# Substitutions in an antibody Fv against HisIE

Our target is the bacterial histidine biosynthesis bifunctional protein HisIE.

Target sequence: MPTIVIDDRTKQVLMMAYVNEESFNLSLKTRQTWFWSRSRKELWHKGATSGNTQQIVSIDIDCDEDTLLMKVIPAGPACHTGHTSCFYRTILPVANEEE

Starting Fv, numbered sequentially along each chain: VH: EVKLEESGGGLVQPGGSMKLSCAASGFYFGLIIMDWVRQSPEKGLEWVAEIHAKTFSGAIHYAESVKGRFTVSRDDSKSSVYLQMNSLRAEDTGIYYCSGILWEYWGQGTLVTVSA VL: QVVLTQSPGIMSASPGEKVTITCSASSSLDDVYWFQQKPGTSPKLWIYSSSKLNSGVPARFRGSGSGTSYSLTISRMEAEDAATYYCQQYDSYPLTFGGGTKLEIK

A model of the two together, with the target as the first chain:
Amino acid sequence: MPTIVIDDRTKQVLMMAYVNEESFNLSLKTRQTWFWSRSRKELWHKGATSGNTQQIVSIDIDCDEDTLLMKVIPAGPACHTGHTSCFYRTILPVANEEE
Amino acid sequence: EVKLEESGGGLVQPGGSMKLSCAASGFYFGLIIMDWVRQSPEKGLEWVAEIHAKTFSGAIHYAESVKGRFTVSRDDSKSSVYLQMNSLRAEDTGIYYCSGILWEYWGQGTLVTVSA
Amino acid sequence: QVVLTQSPGIMSASPGEKVTITCSASSSLDDVYWFQQKPGTSPKLWIYSSSKLNSGVPARFRGSGSGTSYSLTISRMEAEDAATYYCQQYDSYPLTFGGGTKLEIK
Repeated sequence: MPTIVIDDRTKQVLMMAYVNEESFNLSLKTRQTWFWSRSRKELWHKGATSGNTQQIVSIDIDCDEDTLLMKVIPAGPACHTGHTSCFYRTILPVANEEE
Repeated sequence: EVKLEESGGGLVQPGGSMKLSCAASGFYFGLIIMDWVRQSPEKGLEWVAEIHAKTFSGAIHYAESVKGRFTVSRDDSKSSVYLQMNSLRAEDTGIYYCSGILWEYWGQGTLVTVSA
Repeated sequence: QVVLTQSPGIMSASPGEKVTITCSASSSLDDVYWFQQKPGTSPKLWIYSSSKLNSGVPARFRGSGSGTSYSLTISRMEAEDAATYYCQQYDSYPLTFGGGTKLEIK
């Protein structure tokens, strides 16, 4: 189940990942984001090693009931590259914006 | 607001049957694990049964003391979970709670009394 | 099955006194939950992930421990803290609760 993570205070989209049953219920148990890596076939506790955990404030489901929205308070950058958001590379920039 | 409301408790003779209901509101029910927990003066809090979301595994787990006698089920269209209790015994007497969102919310409980 | 043994079963404390309630597990756990229950009411989730206070829980409460040994501590007892406290494990089925600790105010 795809999951969008946003900063609850800034409303910035931080990252997208996937949950399965185990990671979803671990997220509820810990109030921190847990994901399922489909490629590695393993659980993923976001920030367990780095300390950049994501404290869950709320979880919403979309209208088609197949996508989650997690609002979080991040302890640090969501991206392992050090960026606040994993969405830091621009393909189509905002037009007419110079600052 | 989240609300869980148990119903269906009452007085029943040993060997009898009873069905408990728990109606949920104020949250999206279909992904949430639901548990039944009972309480008696002799044993305190005792976990009874758990049912997982059908969207995922739909797994069901029971305490050993109730296996084969109790059946937990859910109806996501009604945001409800049920506990069918058969072959009731005196030791099944207690207040039965439903709980969801990993213990965050509890109903008020429904009293089940099994007495000759 | 994981057995949770709470100690003491019953205790009294004066206002302002430090209170410690223990929960011992028969096998190693990752986490425990703590519940507070007052007479005539449903249990309330008090502490999750062994040490994290649930919403609305006063800061005088502290959860600690790891492995087989866990505790709930009240730095300074208040009259409103009089209740029964339960620990609970969710590491393995069947899920189990401790026997409870009834905390009374002197």

Nobody has measured binding here; every structure and outcome we discuss is a computed prediction.

## Round 1: Heavy-chain S57D

We begin in CDR-H2 with S57D. The serine hydrogen-bonds to target E21 through both its backbone and its side chain. In the prediction, this variant behaves as a severely compromised binder, so the starting design remains our incumbent, the best so far.

No reliable pose emerges, which leaves us no new contacts to inspect. Presumably aspartate spoils a close hydrogen-bonding fit, and its charge repels the glutamate as well.

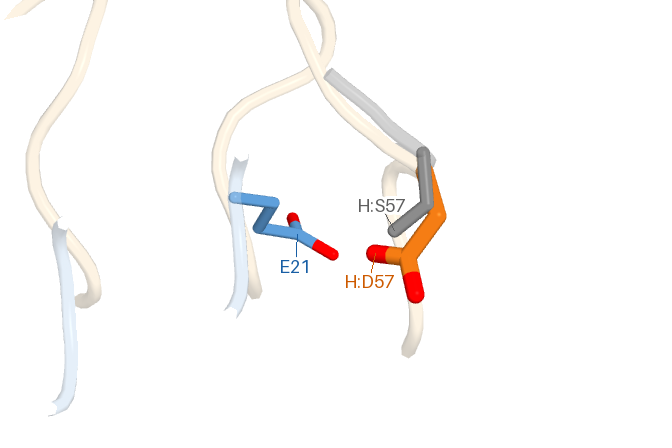
Heavy-chain S57D beside target E21, with the old side chain gray, the new one orange and the target's residues blue. Throughout, dashed lines are the polar contacts of just the one model drawn; some don't hold up in repeat predictions, and the text doesn't count them.

## Round 2: Light-chain K52T

Next comes K52T, at a CDR-L2 lysine with no lasting hold on the target. The variant's predicted affinity stays about level with the incumbent's. Threonine finds no regular partner either, which likely explains the tie, and we keep the lysine.

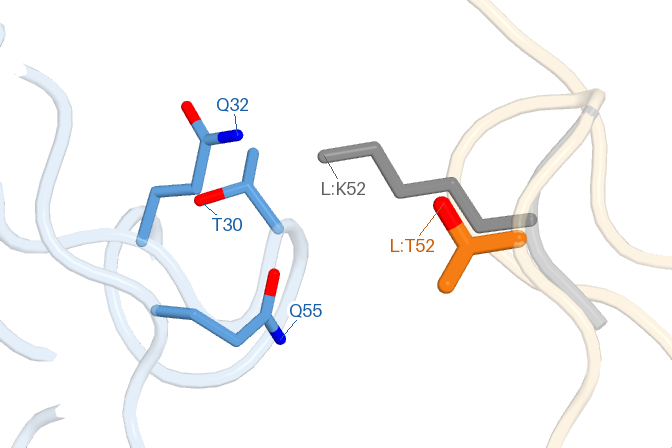
Light-chain K52T with target T30, Q32 and Q55.

## Round 3: Light-chain Y90D

Now consider Y90D in CDR-L3, where the tyrosine only grazes target K29. What happens to predicted binding is that it goes up, and this variant becomes the incumbent.

The aspartate forms a salt bridge with K29, which sits on a target helix. A ring that was doing little has apparently given way to a charge that complements the lysine.

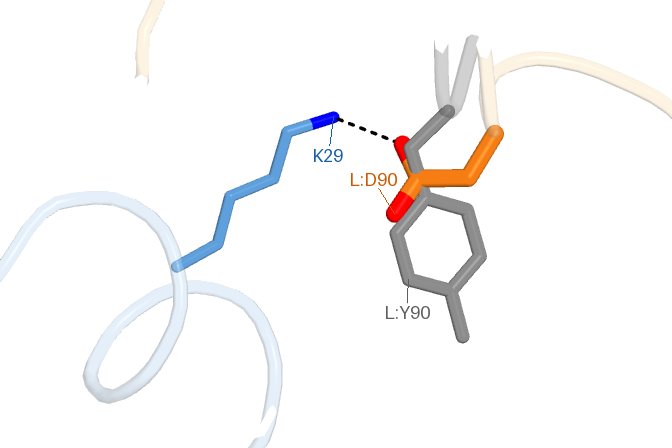
Light-chain Y90D with target K29.

## Round 4: Heavy-chain I101V

I101V trims a carbon from a CDR-H3 isoleucine that has no consistent target contact. The computed change in binding is essentially none, and the incumbent stands.

Valine is just as disengaged. Elsewhere, a salt bridge from light-chain D91 to target K29 disappears, which suggests that this particular pairing is dispensable.

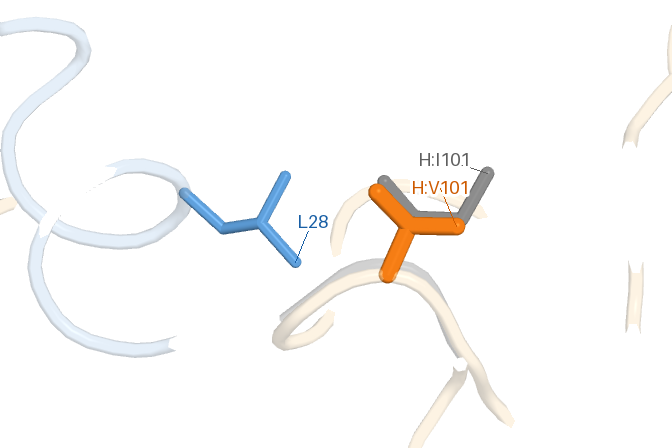
Heavy-chain I101V with target L28.

## Round 5: Heavy-chain I33T

In CDR-H1, I33T replaces an isoleucine that rests against target N25. The variant shows reduced binding in the model, so isoleucine stays.

Threonine hardly reaches N25, and a new contact between heavy-chain I32 and target F24 does not make up the difference. You might expect a hydroxyl to suit an asparagine, but filling the space seems to matter more.

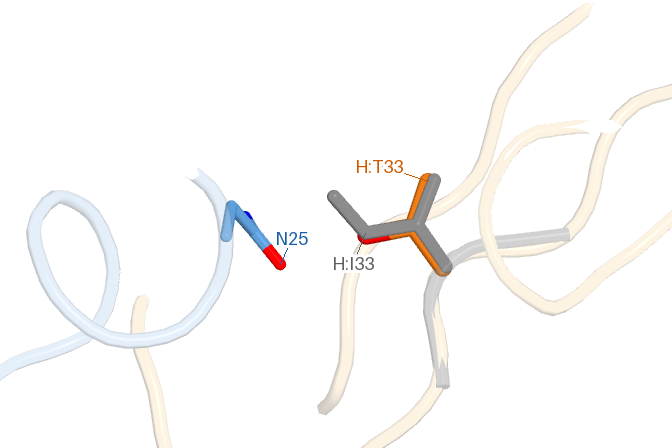
Heavy-chain I33T with target N25.

## Round 6: Light-chain S49D

S49D changes a CDR-L2 serine that hydrogen-bonds to the backbone of target K29. The variant is predicted to behave much like the incumbent, and we leave it behind.

Aspartate loses that bond and merely brushes target K29 and T30, while light-chain K52 gains a hydrogen bond to the T30 backbone. One bond may simply compensate for the other.

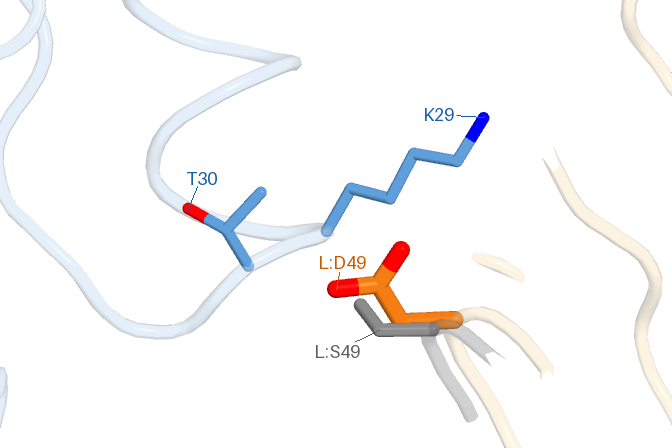
Light-chain S49D with target K29 and T30.

## Round 7: Heavy-chain E104Q

E104Q neutralizes a CDR-H3 glutamate that forms a salt bridge with target R31. The variant's predicted affinity rises above the incumbent's, so we carry it forward with light-chain Y90D.

Glutamine lies against R31, and the salt bridge is gone. The contacts alone don't explain the gain. One possibility is that stripping water from the charged glutamate costs more than the bridge repays.

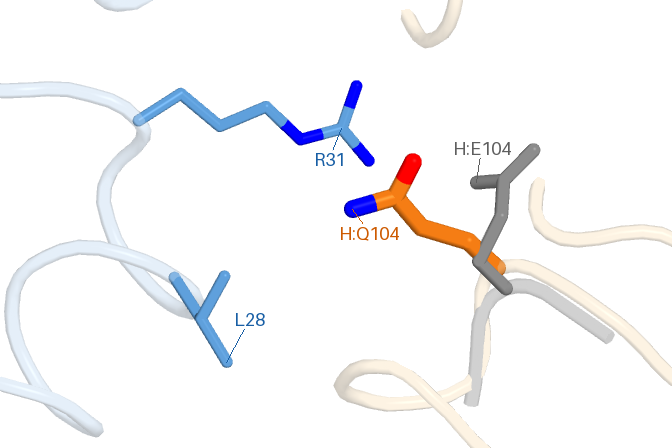
Heavy-chain E104Q with target L28 and R31.

## Round 8: Light-chain Y48D

Y48D takes us into the framework, where the tyrosine leans on target R31. What happens to modelled binding? It drops sharply, and we keep the tyrosine.

The aspartate makes no bridge to R31 and only skims target K29. Light-chain Y33 and D90 both lose their hold on K29, and heavy-chain S57 loses its backbone bond to target E21. Such widespread losses suggest that the ring helps seat the whole Fv.

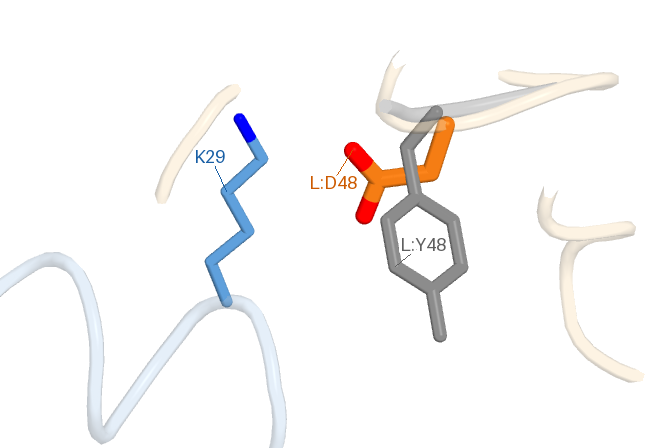
Light-chain Y48D with target K29, the old binder superimposed on the new pose.

## Round 9: Heavy-chain L31Y

Back in CDR-H1, L31Y replaces a leucine nestled against target M1, F24 and I61. The computed change in binding is a large decrease, so the incumbent holds.

Tyrosine touches the same three residues and adds a hydrogen bond to the backbone of target E65, while heavy-chain L102 picks up target N25. However, heavy-chain S57 loses its backbone bond to target E21. The larger ring may push the partners out of register, so extra contacts need not mean a better fit.

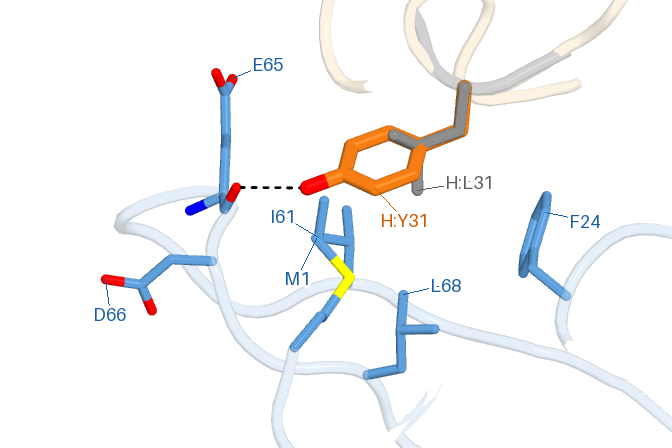
Heavy-chain L31Y with target M1, F24, I61, E65, D66 and L68.

## Round 10: Light-chain S55Q

S55Q lengthens a CDR-L2 serine that has only glancing contact with target R31. The variant shows essentially unchanged binding in the prediction, and serine stays. Glutamine settles on no target residue, so this position probably contributes little.

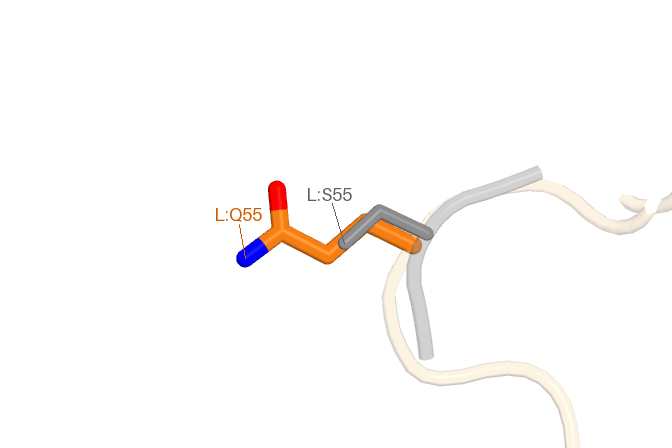
Light-chain S55Q, with no target residue near enough to draw.

## Round 11: Heavy-chain Q104W

Q104W puts tryptophan in place of the CDR-H3 glutamine lying against target R31. In the model, this variant behaves as the incumbent's equal, and we retain glutamine.

Tryptophan also rests on R31, and heavy-chain L102 gains contact with target N25. Two very different neutral residues fare alike here, which supports the idea that shedding glutamate's charge is what helps.

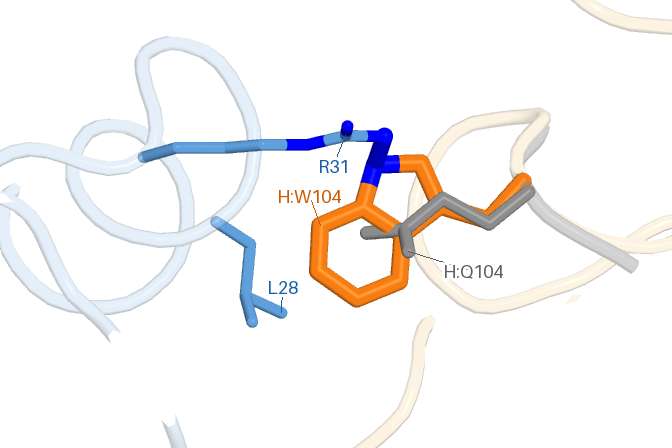
Heavy-chain Q104W with target L28 and R31.

## Round 12: Heavy-chain S57R

S57R returns us to the CDR-H2 serine and its hydrogen bonds to target E21. The variant's expected affinity sinks below the incumbent's, so serine remains.

Arginine does form a salt bridge with E21, but the serine's bonds, including the backbone one, are gone. With both charges now losing here, the likely requirement is a small side chain that lets E21 approach the backbone.

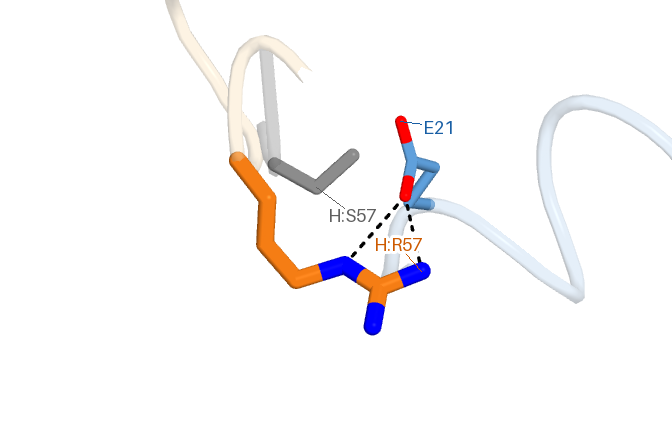
Heavy-chain S57R with target E21.

## Round 13: Light-chain D90Q

D90Q swaps the CDR-L3 aspartate, salt-bridged to target K29, for a neutral amide. What predicted binding does is go down, and we keep the aspartate.

Glutamine makes no persistent contact with the target. Since neither tyrosine nor glutamine matches aspartate, the negative charge is probably what counts at this position.

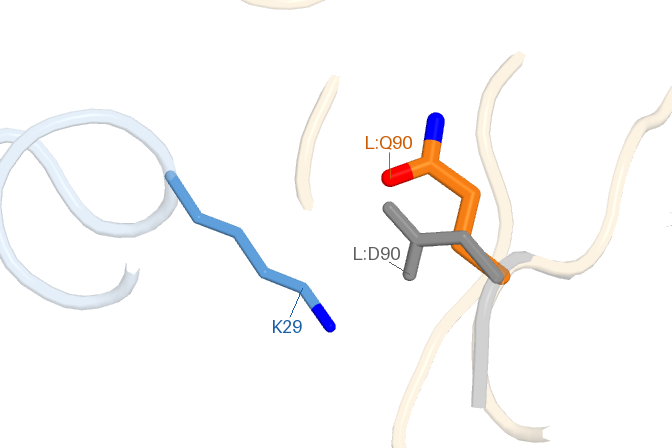
Light-chain D90Q with target K29.

## Round 14: Heavy-chain I33T

I33T comes up again, now with heavy-chain Q104 in place and the isoleucine still against target N25. The variant shows weaker predicted binding and is set aside. Threonine once more scarcely meets N25, reinforcing the inference that this contact needs isoleucine's bulk.

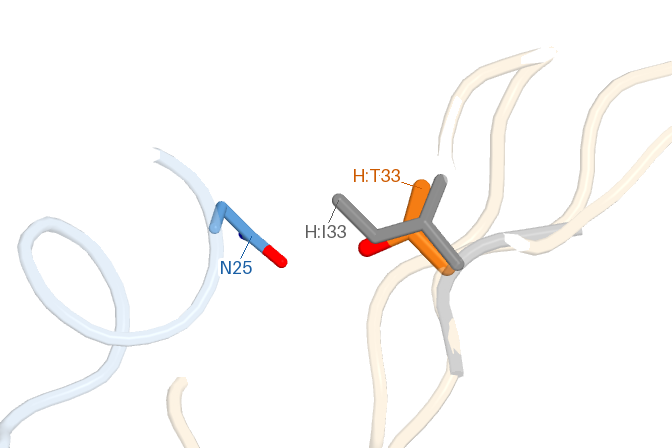
Heavy-chain I33T with target N25.

## Round 15: Heavy-chain L102Q

In CDR-H3, L102Q replaces a leucine that sits against target L28 and K29. The computed change in binding is an increase, giving us a new incumbent.

Glutamine keeps both contacts, while light-chain Y33 comes away from K29. No new bond accounts for the gain. Perhaps a polar tip suits the lysine's surroundings while the carbon stem preserves the packing.

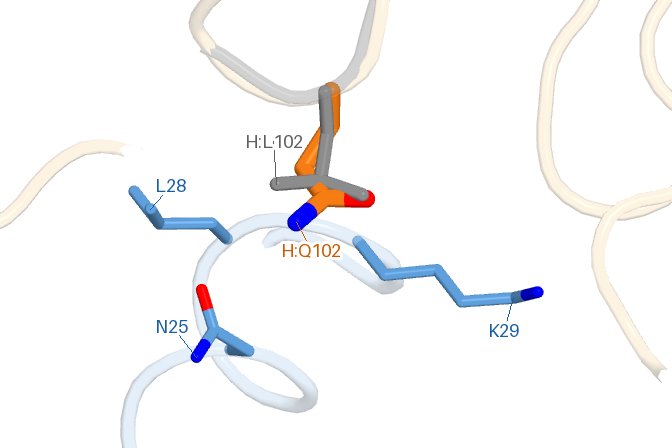
Heavy-chain L102Q with target N25, L28 and K29.

## Round 16: Heavy-chain F56I

F56I changes a CDR-H2 phenylalanine that spreads across target N20, E21 and F24. The variant is predicted to behave as a poorer binder, so phenylalanine stays.

Isoleucine reaches only E21, and neighboring heavy-chain S57 loses its backbone bond to that residue. The broad ring probably both covers this surface and steadies the loop.

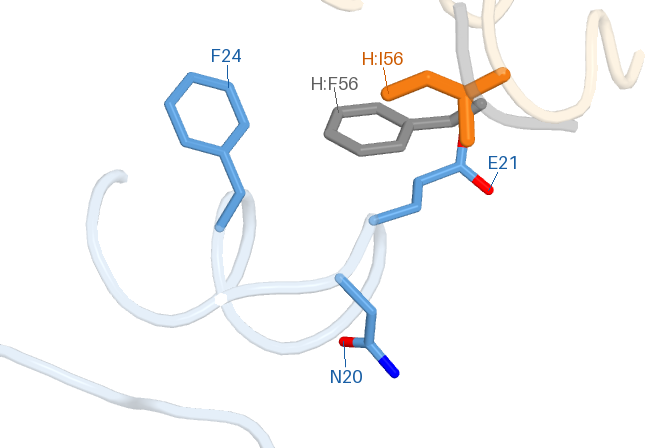
Heavy-chain F56I with target N20, E21 and F24.

## Round 17: Light-chain N54D

N54D adds a charge in CDR-L2, where the asparagine hydrogen-bonds to target R31. The variant's predicted affinity stays roughly level with the incumbent's, and we keep asparagine.

Aspartate turns the hydrogen bond into a salt bridge. As at heavy-chain 104, the cost of taking an acid out of water may offset its attraction to R31.

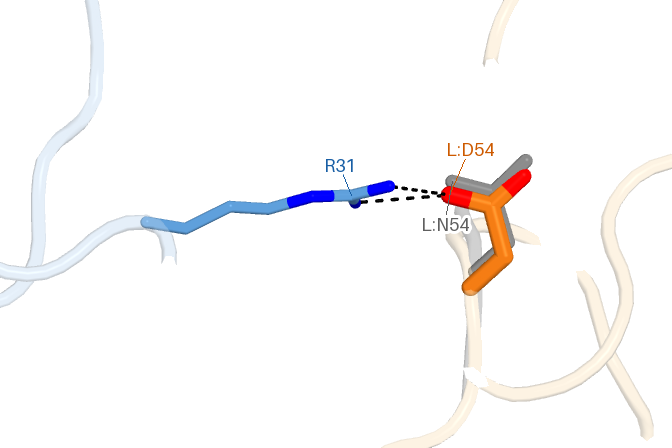
Light-chain N54D with target R31.

## What this target wants from a binder

Our best design carries light-chain Y90D and heavy-chain L102Q+E104Q. It is predicted to bind far better than the start, and its interface is modelled with confidence.

Final sequence: VH: EVKLEESGGGLVQPGGSMKLSCAASGFYFGLIIMDWVRQSPEKGLEWVAEIHAKTFSGAIHYAESVKGRFTVSRDDSKSSVYLQMNSLRAEDTGIYYCSGIQWQYWGQGTLVTVSA VL: QVVLTQSPGIMSASPGEKVTITCSASSSLDDVYWFQQKPGTSPKLWIYSSSKLNSGVPARFRGSGSGTSYSLTISRMEAEDAATYYCQQDDSYPLTFGGGTKLEIK

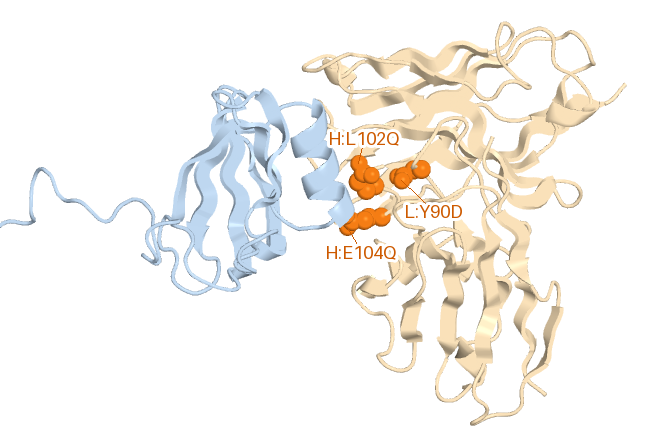
The whole final complex, with the target pale blue, the binder pale orange and side chains that differ from the start as orange spheres.

So what do the predictions favor? On the heavy chain, they favor a close fit: leucine at 31 against target M1, F24 and I61, isoleucine at 33 against target N25, an aromatic ring at 56, and a small serine at 57 bonded to target E21. Heavy-chain Y28 also contacts target I61 and E65, though no round tests it.

Around target K29, they favor an acid at light-chain 90, joined in the final model by light-chain D31, and glutamine over leucine at heavy-chain 102. Around target R31, neutral partners serve well: tyrosine at light-chain 48, asparagine at light-chain 54, and glutamine or tryptophan at heavy-chain 104.

They argue against tyrosine's bulk at heavy-chain 31, smaller residues at heavy-chain 33 and 56, either charge at heavy-chain 57, and trading the light-chain 48 ring for an acid. Introducing a salt bridge improves predicted binding where it replaces a marginal contact, and brings no gain where it displaces an existing hydrogen bond.